User: The target is a HicA-family toxin from an Anaerococcus toxin-antitoxin system: MTNDTIYGTIIAGGEKYLTKKDKLIKKMKTNPNNISPDEIEKVLEWEGFERRKSNAGSHKVFKRKSDGKVFNLVLARNPVKKYQVEDLLKILDGED

The starting binder is a nanobody: EVQLVESGGGLVQAGGSLRLSCVASGITISSHNLAWYRQPPGNERDWVATIARRGTDYADSVKGRFTVSRDNAKNTLYLQMNSLEPEDTATYYCWDLNSQIWGQGTLVTVSS

Structure prediction before any mutation:
Amino acid sequence: MTNDTIYGTIIAGGEKYLTKKDKLIKKMKTNPNNISPDEIEKVLEWEGFERRKSNAGSHKVFKRKSDGKVFNLVLARNPVKKYQVEDLLKILDGED
Amino acid sequence: EVQLVESGGGLVQAGGSLRLSCVASGITISSHNLAWYRQPPGNERDWVATIARRGTDYADSVKGRFTVSRDNAKNTLYLQMNSLEPEDTATYYCWDLNSQIWGQGTLVTVSS
């Protein structure tokens, strides 16, 4: 299931332009094994997640206030594991 | 309230195996990300393994020897530890990402 949100999509003069967020989400869908932690964090920030203090030293923890969803990154992984990319995409699609 | 209770630790000879359990209450583990950490004597807690909805991940030092899994019907997280080495000696903790709650820990001692 794809995210139908138009956020970040810009239409000008009948031409369709992808925003930075839309391009990165497309990359996550088409190349999920090559996504850096920084790229995940940009998507998290754009989606309203805020970094929280973590009491576990190897995890970054993020929470979105609007719906209470949480997400984590394991600090030792670059690129991130495919399952983390898939989990984030499912959260963005409202499936998780 | 969220509680995590580990068990299954003990004394084992190098090369041996143990299975640790973490029984959860106050959460449904199938919808949570959970992790195992360990704290060797005199050291900080080190990450061991993570289980999420769509995958698992392991610290390099345990990959191929340890397997994290869960039984949703029992609301229990497991850590199967094979080919144990003295360097695996530690107190093992489970941790729930969503609540950030730790269990009390279970001690594993690996003798040579």

Where does it sit?

Expert: With both chains numbered sequentially, the nanobody covers the target's Arg52–Ser58 loop, strand residues including His59, Val61 and Asn72, loop residues Arg77, Lys81 and Asp96, and a helix bearing Tyr83 and Asp87. All structures and outcomes here are computed, and none is confirmed by experiment. Each trial makes substitutions in the incumbent, the best binder so far.

User: The binder's Arg54 in CDR2 forms salt bridges with target Asp87 and Asp96, while Gln100 in CDR3 hydrogen-bonds to the target backbone at Lys53 and Asn55. Which way would binding move with Arg54Tyr + Gln100Asp?

Expert: Downward, the prediction says. Tyr54 still lies against the helix but cannot form salt bridges, and Asp100 trades its hydrogen bonds for a salt bridge with target Arg52. That gain apparently falls short of the losses.

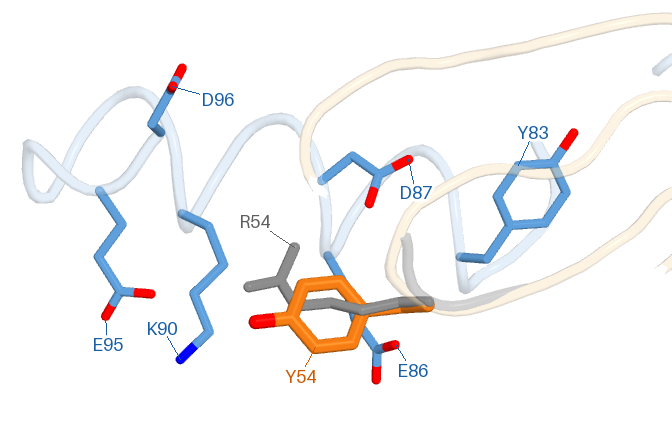
Arg54Tyr near target Glu86, Asp87, Lys90 and Asp96, with the old side chain gray, the new one orange and target residues blue. Each close-up shows one of several predicted models, with close polar atoms joined by dashes; only those that persist from model to model count as bonds in the text.

User: In CDR2, Thr50 hydrogen-bonds to target His59, and Gly55 grazes target Tyr83. How would Thr50Leu + Gly55Arg rank against the incumbent?

Expert: Far below it in predicted binding, with no reliable pose. Leucine lacks the hydroxyl for that bond, and arginine may crowd the turn; either could be responsible.

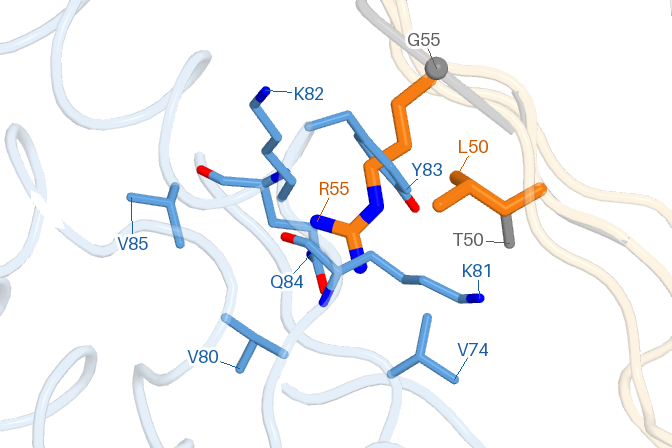
Thr50Leu + Gly55Arg overlaid on the incumbent's pose, near target Val74, Lys81 and Tyr83.

User: Ser31 in CDR1 makes no lasting target contact. Up, down or flat after Ser31Asn?

Expert: Flat, as modelled. Asparagine also stays clear of the target, which probably explains why. The incumbent stays.

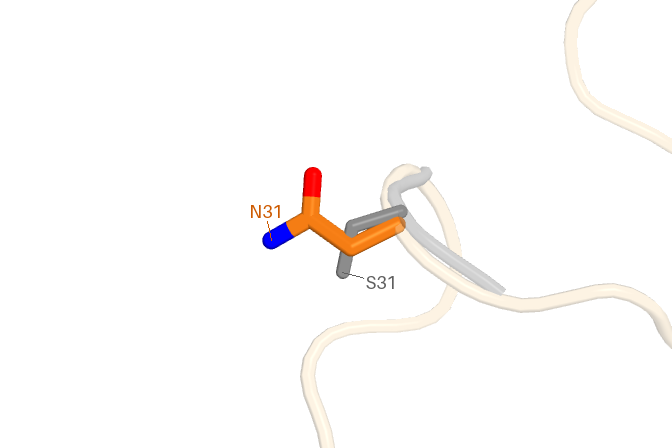
Ser31Asn, with no target residue near enough to draw.

User: In CDR2, Asp57 forms salt bridges with target Arg77 and Lys81, and Tyr58's backbone hydrogen-bonds to Arg77. Would Asp57Met + Tyr58Glu be worth keeping?

Expert: No, predicted binding declines sharply. Met57 rests against target Val74, Arg77, Lys81 and Tyr83, while Glu58 makes no lasting contact. Greasy packing seems a poor replacement for charge pairing and a hydrogen bond at this basic patch.

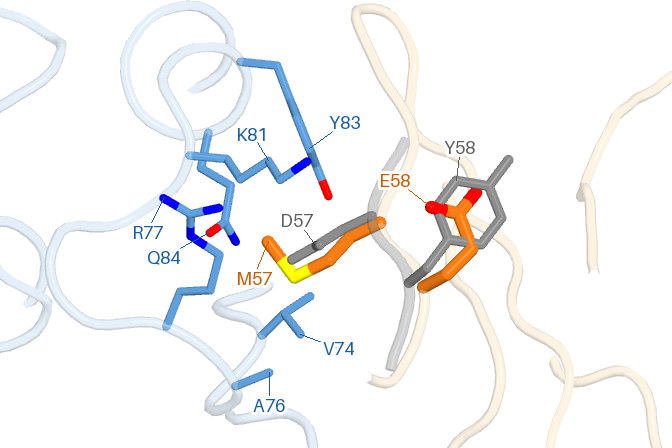
Asp57Met + Tyr58Glu near target Val74, Arg77, Lys81 and Tyr83.

User: Ala35, at the end of CDR1, just brushes target His59. Where would binding go with Ala35Gln?

Expert: Steeply downward in the prediction, leaving no dependable pose. The binder's Tyr37, Trp47, Thr50 and Trp95 already surround His59, so there is probably no room for glutamine.

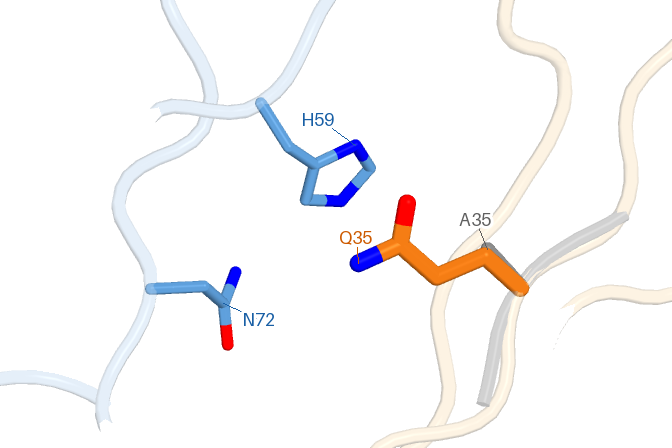
Ala35Gln overlaid on the incumbent's pose, near target His59 and Asn72.

User: How would Thr50Leu + Arg54Tyr rank, replacing both the partner of target His59 and the arginine that pairs with target Asp87 and Asp96?

Expert: Far below the incumbent, computationally, and without a credible pose. Arg54Tyr kept a pose alongside Gln100Asp, whereas both Thr50Leu variants lose theirs. That casts suspicion on the leucine without isolating it.

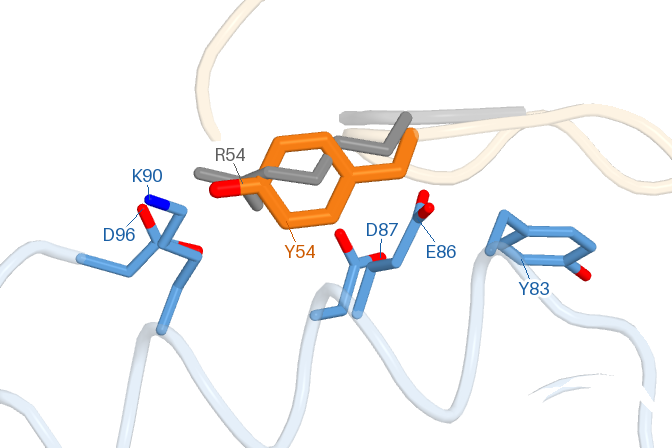
Arg54Tyr overlaid on the incumbent's pose, near target Glu86, Asp87, Lys90 and Asp96.

User: Besides its salt bridges, Arg54 lies against target Glu86, Asp87 and Lys90. Up, down or flat after Arg54Gly alone?

Expert: Far down in predicted binding, and no convincing pose remains. This single substitution shows that the arginine matters. Glycine removes both charge and packing, and may also loosen the loop.

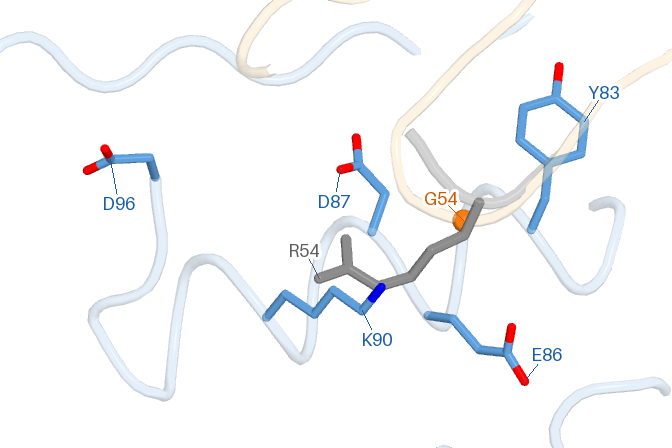
Arg54Gly near target Glu86, Asp87, Lys90 and Asp96.

User: Thr56 in CDR2 skims target Tyr83, and Leu97 in CDR3 rests on target Val61, Val70 and Asn72. Is Thr56Tyr + Leu97Arg worth adopting?

Expert: No, expected binding falls heavily and the pose becomes uncertain. A long, charged side chain plausibly suits those valines badly, though the tyrosine could contribute.

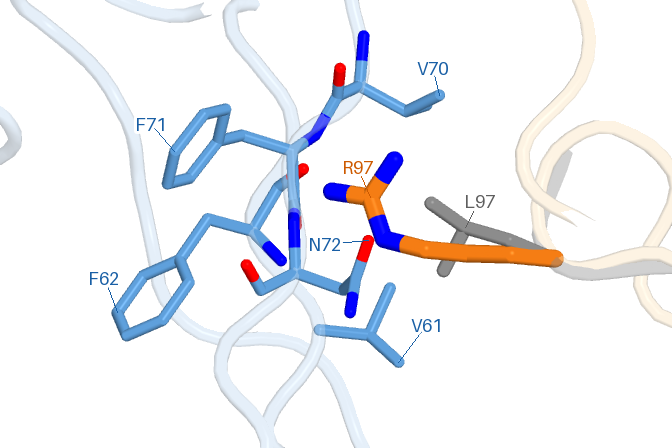
Leu97Arg overlaid on the incumbent's pose, near target Val61, Val70 and Asn72.

User: Take Thr56 again, beside target Tyr83, and Asp57, paired with target Arg77 and Lys81. Which way would Thr56Pro + Asp57Leu move binding?

Expert: Strongly downward, by prediction, with no settled pose. Leucine cannot pair with basic residues, and proline may distort CDR2.

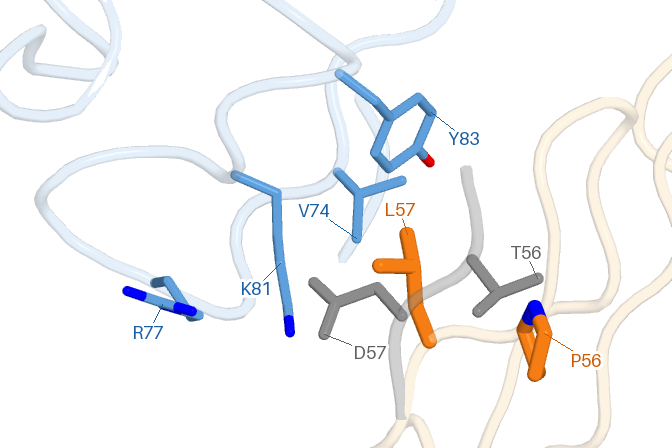
Thr56Pro + Asp57Leu near target Val74, Arg77, Lys81 and Tyr83.

User: How would Thr56Phe + Leu97His rank, changing the light touch on target Tyr83 and the leucine on target Val61, Val70 and Asn72?

Expert: Below the incumbent in predicted binding. His97 gains a hydrogen bond to Asn72 but leaves Val61. Phe56 only skims target Lys81 and Tyr83, and the binder's Asp57 slips off Tyr83. The added bulk seems to buy little at either position.

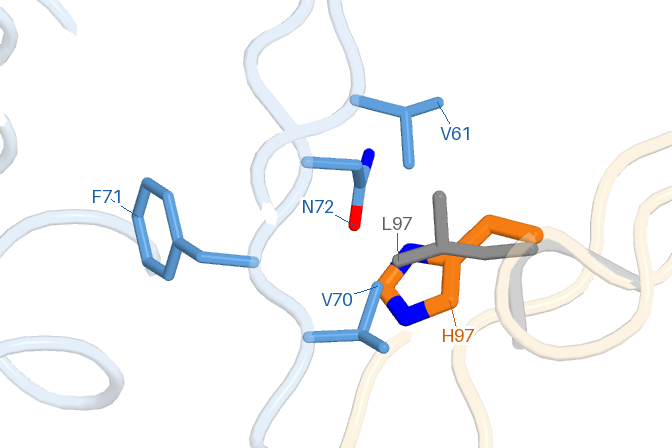
Leu97His near target Val61, Val70 and Asn72.

User: Tyr58 reaches target Arg77 through its backbone. Up, down or flat after Tyr58Phe?

Expert: Flat, in the prediction. Phenylalanine keeps the backbone hydrogen bond, so the hydroxyl appears dispensable. The substitution is not carried forward.

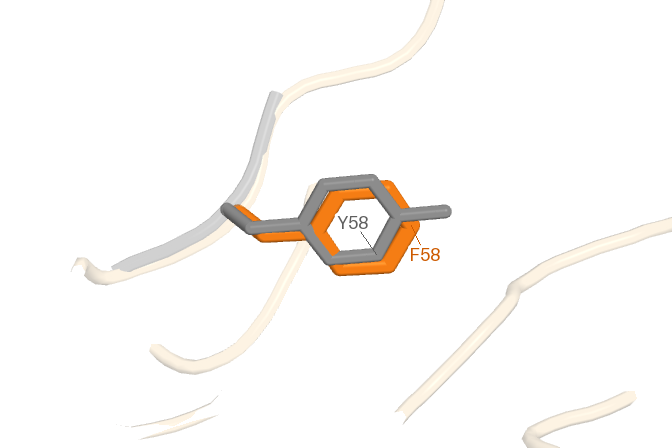
Tyr58Phe, with no target residue within drawing range.

User: Gly55 sits at the edge of target Tyr83, and Asp57 pairs with target Arg77 and Lys81. Would Gly55Glu + Asp57Ser be worth keeping?

Expert: No, modelled binding drops sharply, with no trustworthy pose. An acid two positions away apparently cannot stand in for Asp57, and the turn may itself need glycine's flexibility.

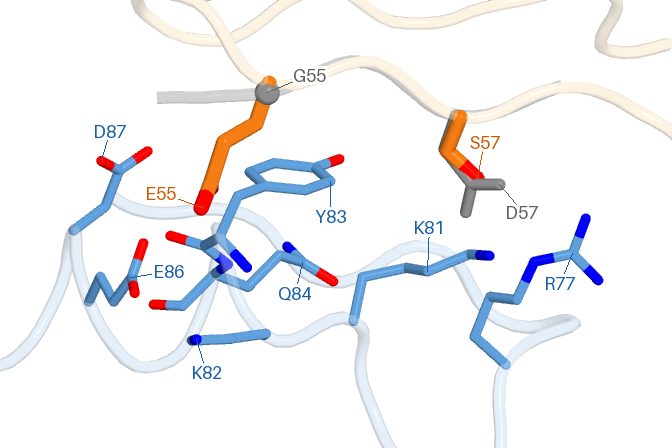
Gly55Glu + Asp57Ser overlaid on the incumbent's pose, near target Arg77, Lys81, Tyr83 and Asp87.

User: Ala52 in CDR2 nestles against target Tyr83, as does Asp57 alongside its salt bridges. Where would binding go with Ala52Ile + Asp57Gly?

Expert: Far downward, as computed, and no reliable pose emerges. Isoleucine may crowd Tyr83, but the missing carboxylate could be explanation enough.

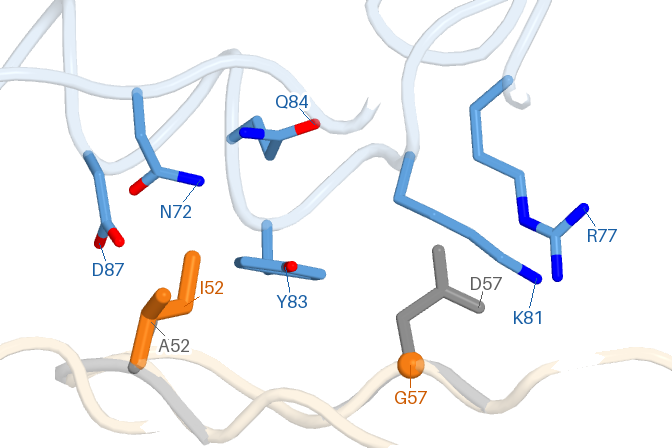
Ala52Ile + Asp57Gly overlaid on the incumbent's pose, near target Arg77, Lys81 and Tyr83.

User: How would Arg54Gly + Tyr58Phe rank, given Arg54's bridges to target Asp87 and Asp96 and Tyr58's backbone bond to target Arg77?

Expert: Far below the incumbent in predicted binding, with the pose unresolved. Alone, Tyr58Phe is neutral and Arg54Gly is similarly damaging, so losing the arginine is the likely cause.

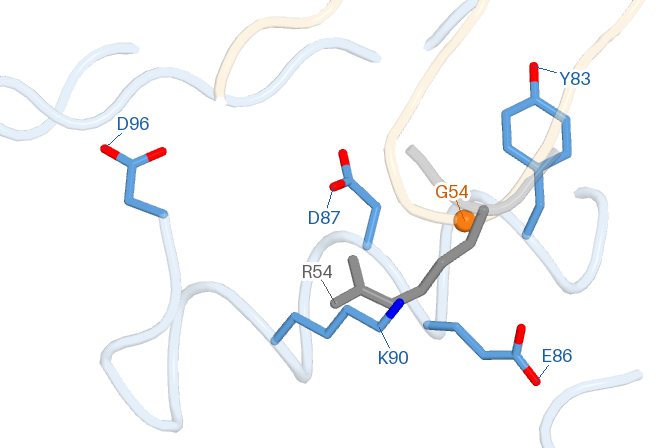
Arg54Gly near target Tyr83, Asp87, Lys90 and Asp96.

User: Leu34 in CDR1 has no lasting target contact, while Leu97 lies on target Val61, Val70 and Asn72. Up, down or flat after Leu34Met + Leu97Ala?

Expert: Up, by prediction, making this the new incumbent. Met34 stays off the target and Ala97 keeps only Asn72, but the binder's Asn33 now packs against Asn72 and its Thr50 against target Val74. A smaller residue at 97 may let the surfaces settle closer, although Met34 could be acting from within the fold.

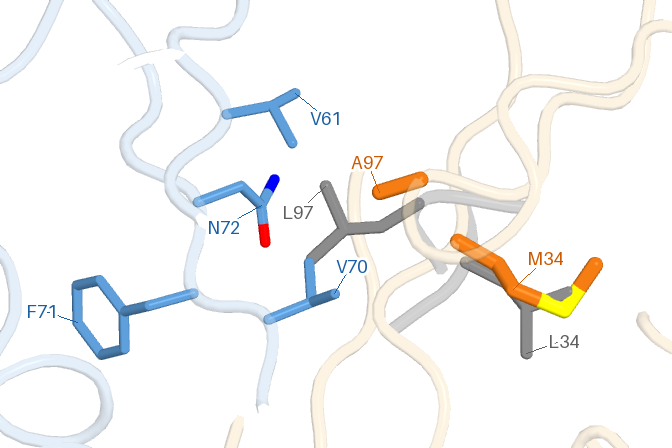
Leu34Met + Leu97Ala near target Val61, Val70 and Asn72.

User: Ala59 in CDR2 brushes target Arg77, and Ser99 in CDR3 makes no lasting contact. Is Ala59Gly + Ser99Thr worth adopting?

Expert: Yes, predicted binding improves, and both join the incumbent. Neither new residue holds a target contact, so the contacts leave this gain unexplained.

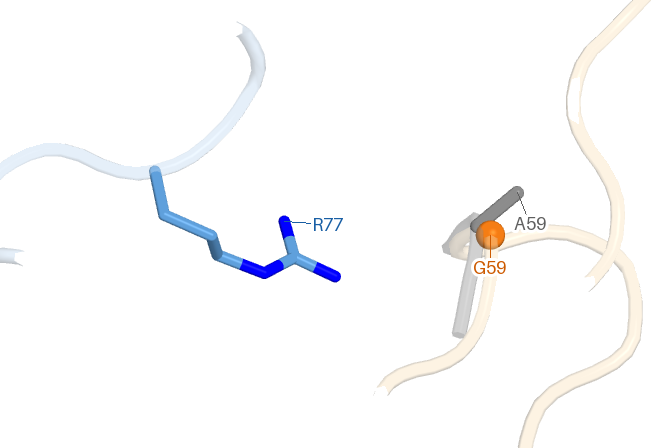
Ala59Gly near target Arg77.

User: In CDR3, Ala97 touches target Asn72 and Asn98 touches target Val70. Which way would Ala97Ser + Asn98Arg move binding?

Expert: Steeply downward, as modelled, with no dependable pose. Both add polarity or charge beside a partly hydrophobic strand surface, which may be unwelcome, but their effects cannot be separated.

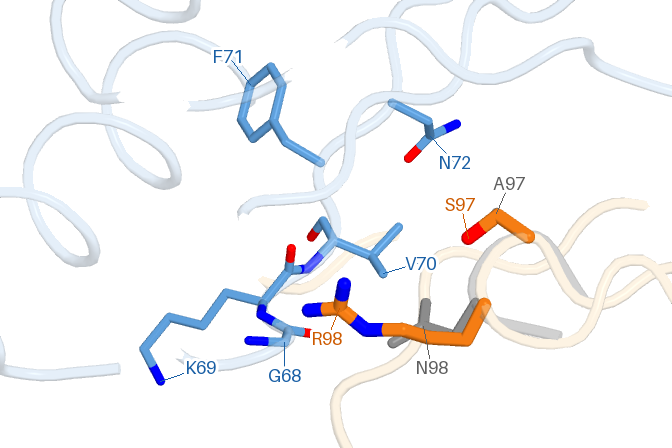
Ala97Ser + Asn98Arg overlaid on the incumbent's pose, near target Lys69, Val70 and Asn72.

User: Arg53 in CDR2 forms a salt bridge with target Asp96, and Asp57 still pairs with target Arg77 and Lys81. How would Arg53Tyr + Asp57Ser rank?

Expert: Far below the incumbent in expected binding, with no credible pose. Charge pairing is removed at two places. Since every variant lacking Asp57 fares badly, this says little about Arg53 itself.

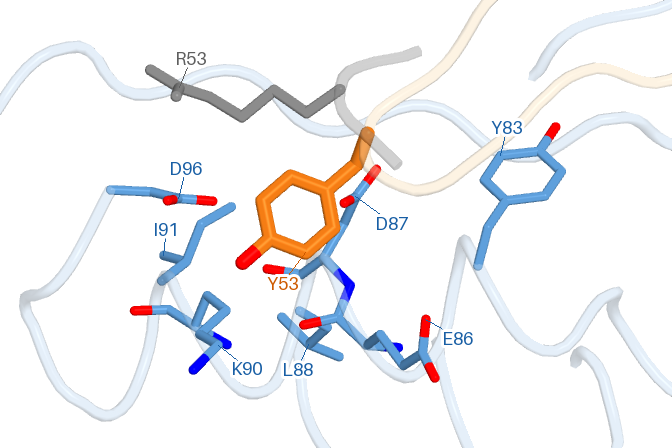
Arg53Tyr overlaid on the incumbent's pose, near target Asp87, Lys90, Ile91 and Asp96.

User: Asn33 in CDR1 touches and hydrogen-bonds to target Asn72. Up, down or flat after Asn33Ser?

Expert: Up, in the prediction, and it is carried forward. Serine keeps both interactions, and the binder's Trp95 now reaches Asn72 too. Its Tyr37 shifts from target Ser58 to Gly57, while its Asp57 loses the salt bridge to target Lys81. The shorter side chain probably allows a snugger fit around Asn72.

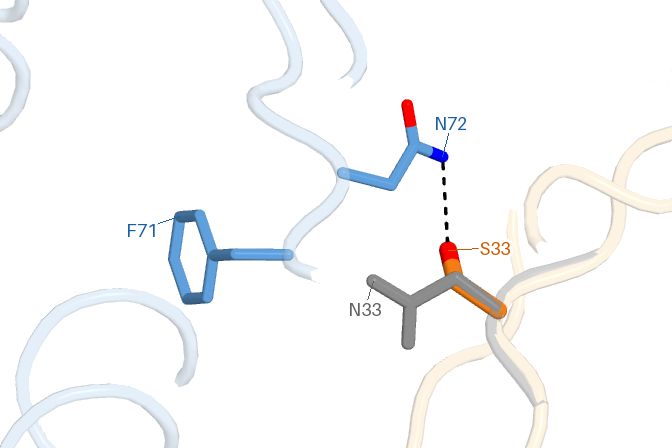
Asn33Ser near target Phe71 and Asn72.

User: Which design is best overall?

Expert: The one carrying Asn33Ser + Leu34Met + Ala59Gly + Leu97Ala + Ser99Thr. Its predicted binding is far better than the starting nanobody's, and its interface is modelled with confidence. Its sequence is: EVQLVESGGGLVQAGGSLRLSCVASGITISSHSMAWYRQPPGNERDWVATIARRGTDYGDSVKGRFTVSRDNAKNTLYLQMNSLEPEDTATYYCWDANTQIWGQGTLVTVSS

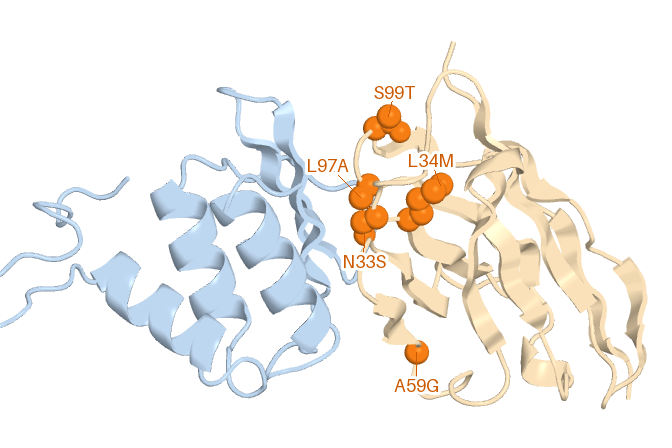
The final complex, with the target pale blue, the binder pale orange and side chains that differ from the start as orange spheres.

User: What does this target want from a binder?

Expert: The predictions favor matched charges in CDR2: Arg54 against target Asp87 and Asp96, supported by Arg53, and Asp57 against target Arg77. The evidence is most direct for Arg54, since Asp57 only ever changes together with another residue.

In the middle, the binder's Tyr37 and Thr50 hydrogen-bond to target His59, with Trp47 and Trp95 packed around it, while Gln100 and Trp102 hold the target loop at Asn55. The aromatics in this group are never varied, so their importance is inferred from contacts.

Around target Asn72, the predictions favor small side chains: a hydrogen-bonding serine at binder position 33 and, less certainly, a nonpolar alanine at 97. Positions 31 and 58 tolerate the conservative substitutions tried.

They disfavor neutralizing binder position 54 or 57 and enlarging Ala35 to glutamine. On the weaker evidence of paired substitutions, they also disfavor leucine at 50, replacing Gly55 or Thr56, and arginine at 97 or 98.